Q: The target is a DsrE-like protein from Zymobacter, possibly one domain of it: MAATSLLITLNHAPHGSAWAREGLEVALVAASLDQSVTLLLAGDGVFVALRGQEAGPLGQKGTLRMLEGLEMYDIGPIQVDKASLKARGLSSDHLIEGCVMCDARALLSRHANILVF

The starting binder is this minibinder: NFPRPPRVTVPLPGFPPVPITIYSPSDLDRLEREVLREVREYRFLSERERERALDAARDIFDFLIYALGDENQ

Structure prediction before any mutation:
Amino acid sequence: MAATSLLITLNHAPHGSAWAREGLEVALVAASLDQSVTLLLAGDGVFVALRGQEAGPLGQKGTLRMLEGLEMYDIGPIQVDKASLKARGLSSDHLIEGCVMCDARALLSRHANILVF
Amino acid sequence: NFPRPPRVTVPLPGFPPVPITIYSPSDLDRLEREVLREVREYRFLSERERERALDAARDIFDFLIYALGDENQ
Repeated sequence: MAATSLLITLNHAPHGSAWAREGLEVALVAASLDQSVTLLLAGDGVFVALRGQEAGPLGQKGTLRMLEGLEMYDIGPIQVDKASLKARGLSSDHLIEGCVMCDARALLSRHANILVF
Repeated sequence: NFPRPPRVTVPLPGFPPVPITIYSPSDLDRLEREVLREVREYRFLSERERERALDAARDIFDFLIYALGDENQ
């Protein structure tokens, strides 16, 4: 079961690049095709789920709206690597609703199909 | 060796996505060196694009070493 599930990892912040959006687009497409998808935020990717991200030239309002859209496909709670949050001085209180803290090391060991953005 | 070797796709800015299969944690250093070499030698990148792709590759492999390395599992 876990071996057929797709793990999509966002490893880059929403600002300064489109990589977080590309990962979310792939997750949306895969989920729309009934692929089992798990979304992991790790490294700088944890910034994708920060509360209070505002619209603007440097903001990534679109990525937050895409996260909201993913809830409609029942992909489960967004997995956020606890060590990555701690390294950046963040806690779950800084994140939007729908996130759970995880150990990315344990999560990757359970998936055979991984995309890293 | 992993009982189910993870298949990881590494998308890089301006560079074709790189699929890798990781048979054991000891492959990670070699795979990183190979991907970095491919990016350095890819003729269709500007200097700025190459820097971004190298930085992205290093960031991704740092994460893979963290998540799949010998001290994890």

A: All structures and outcomes here are computed predictions, untested by experiment.

Q: The first round changes the binder's proline 13 to tryptophan and tyrosine 66 to glutamine. Pro13 rests on the target's Trp19, while Tyr66 hydrogen-bonds to its Asp81 and lies against Asp81 and Arg105. Does this help or harm binding?

A: It is predicted to harm it. No reliable bound arrangement emerges, so the contacts cannot say which edit is responsible.

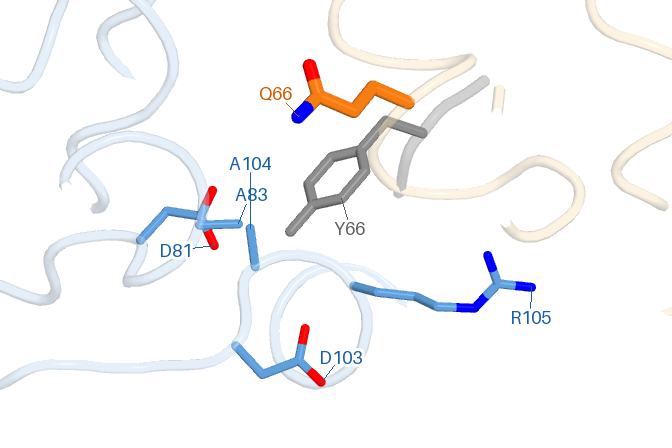
Tyrosine 66 to glutamine near the target's Asp81 and Arg105, with the old side chain gray, the new one orange and target residues blue. Dashes in these pictures mark polar contacts in a single prediction; only those that persist from model to model count as bonds in the text.

Q: Would tyrosine 66 to isoleucine alone, at that same Asp81 and Arg105 site, hurt the binder's grip?

A: Yes, predicted binding weakens, and the binder's placement is again uncertain. Isoleucine probably lacks the reach and flat face of the tyrosine ring, and it has no hydroxyl.

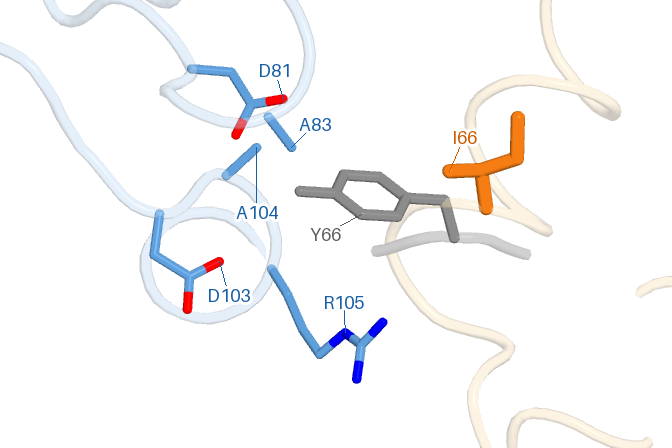
Tyrosine 66 to isoleucine near the target's Asp81 and Arg105.

Q: Consider valine 8 to methionine with alanine 67 to phenylalanine. The old residues touch the target's Ile114 and Leu108, respectively. Does the pair raise, lower or preserve binding?

A: It lowers predicted binding, leaving no dependable model of the complex. Both side chains grow, so crowding is possible, though unproven.

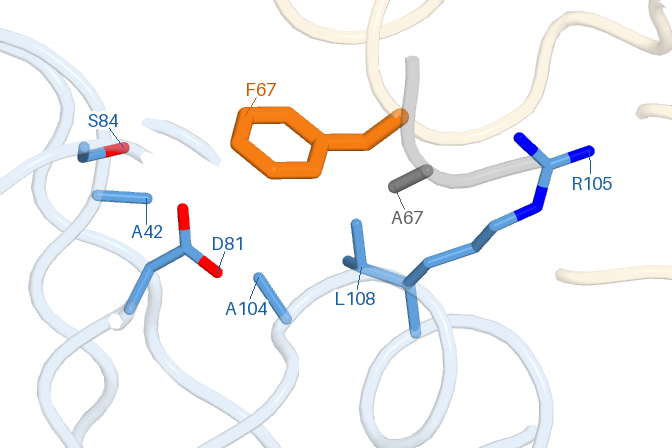
Alanine 67 to phenylalanine near the target's Arg105 and Leu108.

Q: Next come tyrosine 66 to arginine and aspartate 70 to alanine. Tyr66 meets the target's Asp81 and Arg105; Asp70 has no steady partner. Does this retain, exceed or fall short of the parent's binding?

A: It is predicted to fall short, with no trustworthy docking. Arginine could pair with Asp81 but might repel Arg105, and the second edit clouds the cause. The starting design remains the parent.

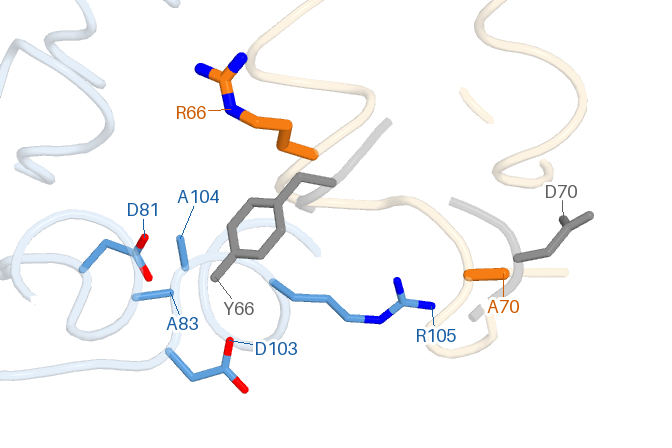
Tyrosine 66 to arginine and aspartate 70 to alanine near the target's Asp81 and Arg105.

Q: Pro11, in the binder's first strand, sits against the target's Trp19, Val116 and Phe117. Does proline 11 to isoleucine help or harm?

A: It helps greatly in the prediction and becomes the parent. Ile11 keeps those contacts and adds backbone hydrogen bonds with Trp19 and Val116, although the binder's Asp59 and Ala67 lose contacts. Proline has no backbone NH to donate, so replacing it probably extends the pairing with the target's strand while keeping a hydrophobic side chain.

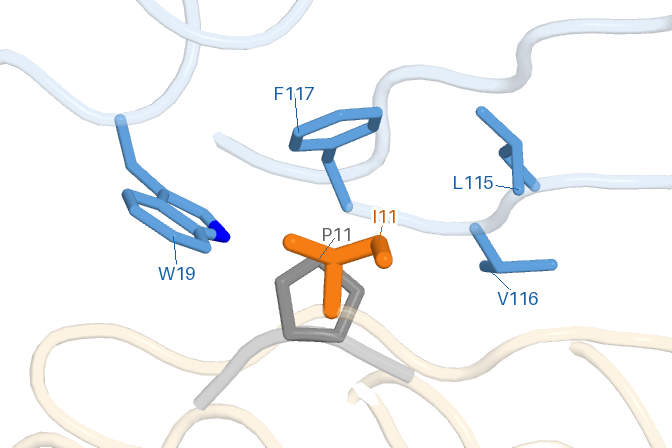
Proline 11 to isoleucine beside the target's Trp19, Val116 and Phe117.

Q: Ile60, in the binder's second helix, touches the target's His12, Val116 and Phe117. Would isoleucine 60 to phenylalanine hurt the grip?

A: Yes, modelled binding weakens sharply. Phe60 keeps only Val116, and the binder's Ile11 loses its hold on Trp19. The ring seems too bulky here and may disturb the neighboring strand.

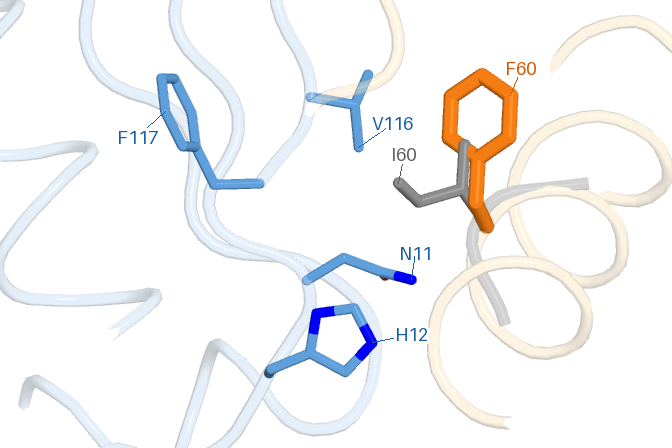
Isoleucine 60 to phenylalanine near the target's His12, Val116 and Phe117.

Q: Consider proline 6 to lysine with alanine 56 to serine. Pro6 grazes the target's His111, Ala112 and Ile114, and Ala56 grazes its His12. What happens to binding?

A: Predicted binding rises, and both edits join the parent. Lys6 hydrogen-bonds to the backbone of Leu108, Ser109 and His111, and Ser56 to His12. The binder's Asp59 and Ala67 regain their contacts. Lysine's positive tip plausibly suits the exposed carbonyls where a target helix ends, but either edit could supply the gain.

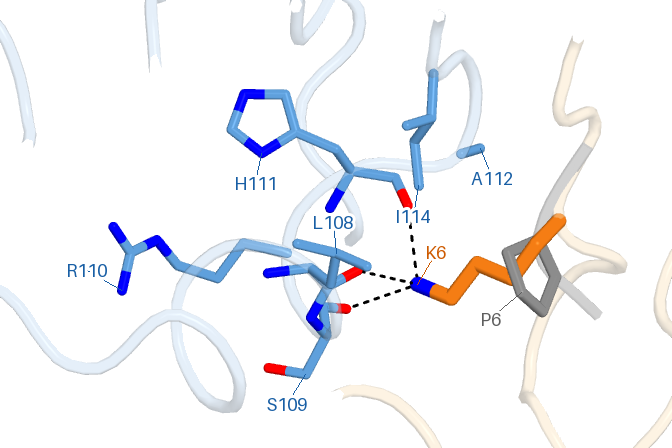
Proline 6 to lysine near the target's Leu108, Ser109 and His111.

Q: Now take arginine 4 to isoleucine and lysine 6 back to proline. Arg4 only brushes the target's Ala3 and Ala112, while Lys6 has those backbone bonds. How does this compare with the parent?

A: It falls short in predicted binding. Both new residues make only glancing contact. Losing the lysine's bonds is the likeliest reason, though position 4 may contribute.

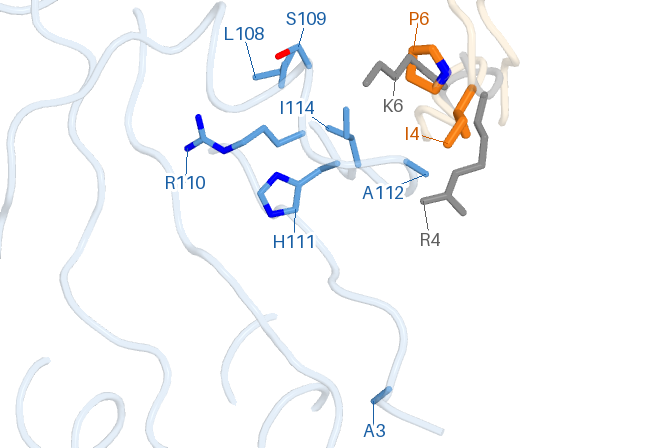
Arginine 4 to isoleucine and lysine 6 to proline near the target's Ala3, Leu108, Ser109 and His111.

Q: Do phenylalanine 63 to lysine and leucine 68 to phenylalanine help or harm? Phe63 nestles among the target's Thr9, Asn11, Ala42, Ala104 and Leu108, and Leu68 also touches Leu108.

A: They do great harm to computed binding, and no convincing complex forms. Putting a charge in a largely nonpolar pocket is probably costly, but the edits are not separated.

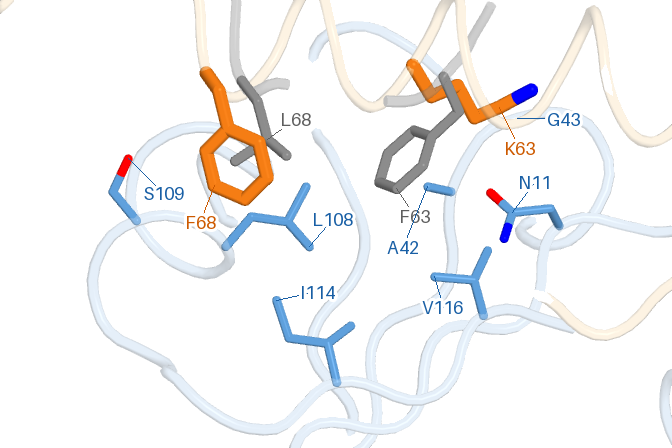
Phenylalanine 63 to lysine and leucine 68 to phenylalanine near the target's Asn11, Ala42 and Leu108.

Q: Would threonine 9 to methionine with tyrosine 66 to isoleucine hurt the grip? The binder's Thr9 pairs its backbone with the target's Ile114 and Val116 and touches Leu115. Tyr66 meets Asp81 and Arg105.

A: Yes, the predicted loss is large. Met9 keeps the threonine's contacts, whereas Ile66 loses Asp81 and scarcely reaches Arg105. That implicates the missing tyrosine, in line with the second round, without clearing methionine.

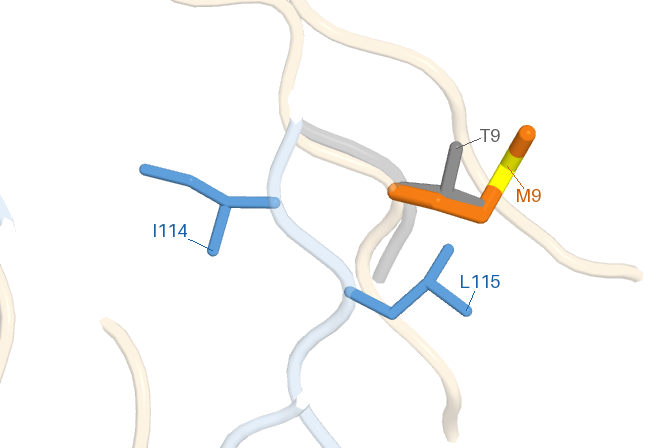
Threonine 9 to methionine beside the target's Ile114 and Leu115.

Q: Consider leucine 12 to tyrosine with phenylalanine 63 to leucine. Leu12 skims the target's Trp19, and Phe63 fills the pocket around Ala42. Is binding raised, lowered or preserved?

A: It is lowered in the model. Tyr12 still only skims Trp19, while Leu63 keeps Ala42 and Leu108 but loses Thr9, Asn11 and Ala104. The smaller side chain likely underfills the pocket.

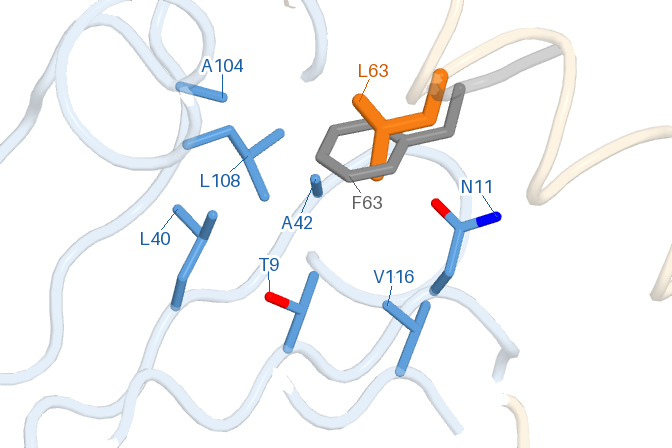
Phenylalanine 63 to leucine among the target's Thr9, Asn11, Ala42, Ala104 and Leu108.

Q: Arg7 pairs its backbone with the target's Ala112 and Ile114, and Val8 leans on Ile114. With arginine 7 to tyrosine and valine 8 to leucine, does the variant match the parent?

A: It is expected to fall short. Leu8 reaches Val116 as well as Ile114, but Tyr7 loses the backbone bonds. Either edit might shift the strand, and the extra packing apparently cannot compensate.

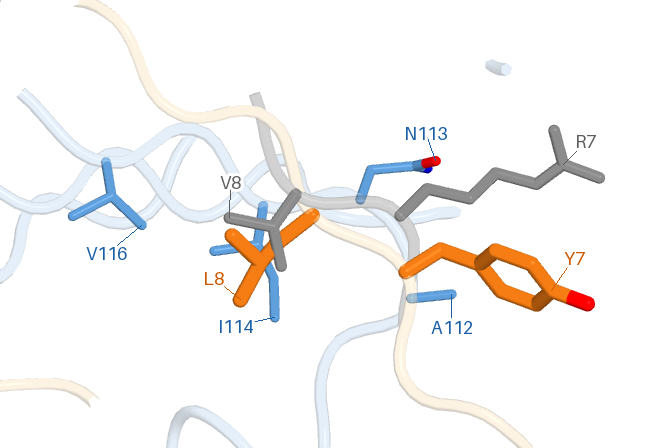
Arginine 7 to tyrosine and valine 8 to leucine along the target's Ala112, Ile114 and Val116.

Q: Back at the pocket that Phe63 fills, does phenylalanine 63 to glutamate alone help or harm?

A: It harms predicted binding severely. Glu63 packs only against the target's Ala42 and brings its negative charge near Asp81. Together with the lysine and leucine variants, this suggests the pocket needs a large, uncharged ring.

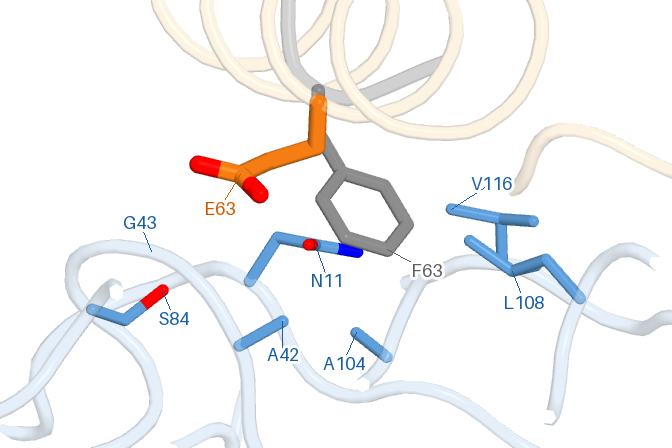
Phenylalanine 63 to glutamate near the target's Asn11, Ala42, Ala104 and Leu108.

Q: Would isoleucine 11 to leucine with glutamate 71 to alanine hurt the grip? In the current parent, Ile11 bonds to the backbone of the target's Val116 and touches Val116 and Phe117. Glu71 forms a salt bridge with Arg105.

A: No, predicted binding improves, and both edits are carried forward. Leu11 keeps those contacts, adds packing against Trp19 and Leu115, and makes a backbone hydrogen bond to Trp19. Ala71 has no steady contact. Leucine's branch, farther from the backbone, may fit this patch better, though its effect is not isolated.

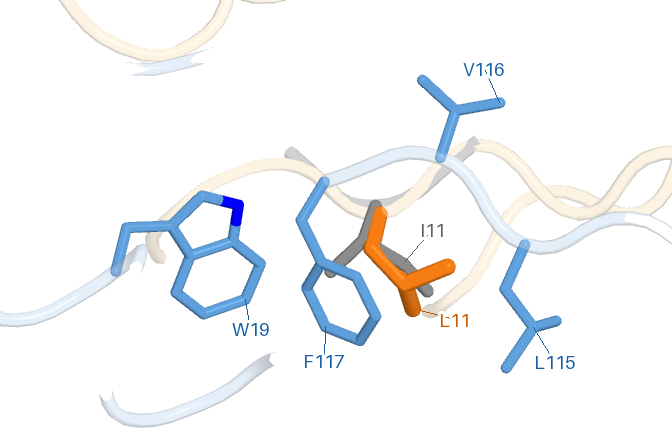
Isoleucine 11 to leucine among the target's Trp19, Leu115, Val116 and Phe117.

Q: Consider proline 5 to serine with serine 56 back to alanine. Pro5 lightly touches the target's Ala112, and Ser56 hydrogen-bonds to its His12. Which way does binding move?

A: Down, by the prediction. Ser5 finds no lasting partner, and Ala56 merely brushes His12. The lost hydrogen bond may explain it, as may a floppier loop without proline.

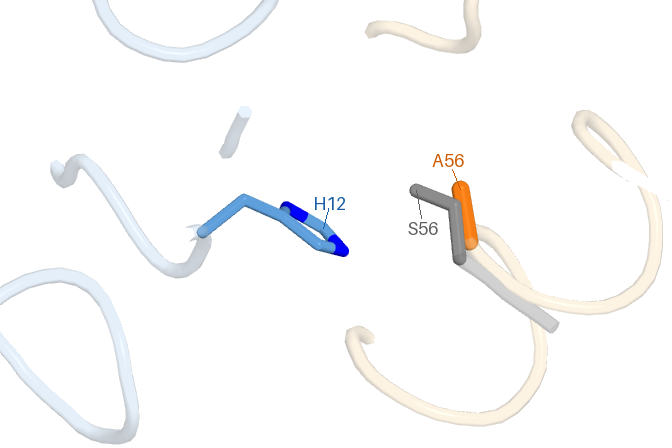
Serine 56 to alanine beside the target's His12.

Q: Lys6 bonds to the backbone of the target's Leu108, Ser109 and His111, and Leu68 rests on Leu108. Does lysine 6 to glutamine with leucine 68 to valine retain, exceed or fall short of the parent's binding?

A: It is modelled as falling short. Gln6 bonds only to Leu108, Val68 hardly reaches that residue, and the binder's Arg7 loses its backbone bond to Ala112. Neutral glutamine and shorter valine each plausibly loosen the hold.

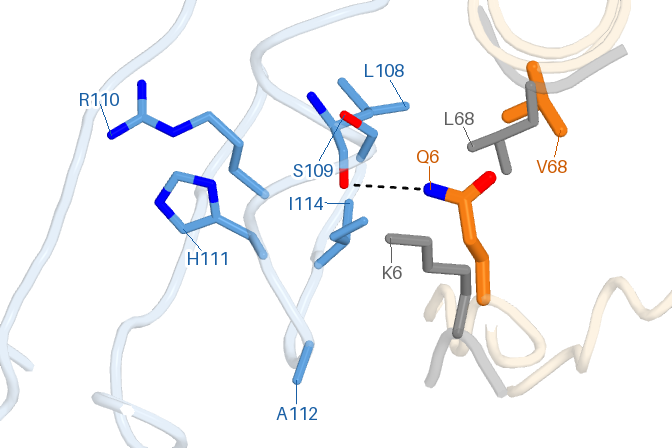
Lysine 6 to glutamine and leucine 68 to valine near the target's Leu108, Ser109 and His111.

Q: Which design is best overall?

A: The one carrying proline 6 to lysine, proline 11 to leucine, alanine 56 to serine and glutamate 71 to alanine. Its interface is confidently modelled, and its predicted binding is far better than the starting design's: NFPRPKRVTVLLPGFPPVPITIYSPSDLDRLEREVLREVREYRFLSERERERALDSARDIFDFLIYALGDANQ

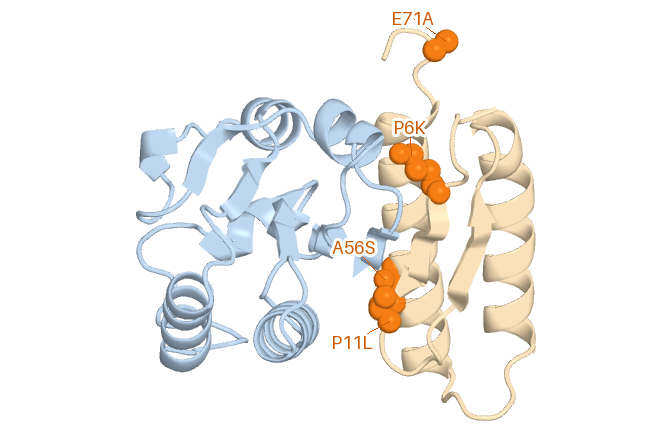
The final complex, with the target pale blue, the binder pale orange and side chains that differ from the start as orange spheres.

Q: What does this target want from a binder?

A: The predictions favor a strand, binder positions 7 to 11, that pairs with the target's backbone from Ala112 to Val116. Position 11 does best with a hydrophobic side chain and a free backbone NH, such as leucine, against Trp19 and Phe117.

On the binder's helix, they favor phenylalanine at 63 in the pocket around Ala42, isoleucine at 60 against Val116 and Phe117, and tyrosine at 66 beside Arg105. Evidence from paired edits also supports lysine at 6 for the backbone around Ser109, serine at 56 for His12, and leucine at 68 against Leu108.

They disfavor proline at 11, a bulky ring at 60, a charged or smaller residue at 63, replacing Tyr66, and edits that loosen the strand pairing.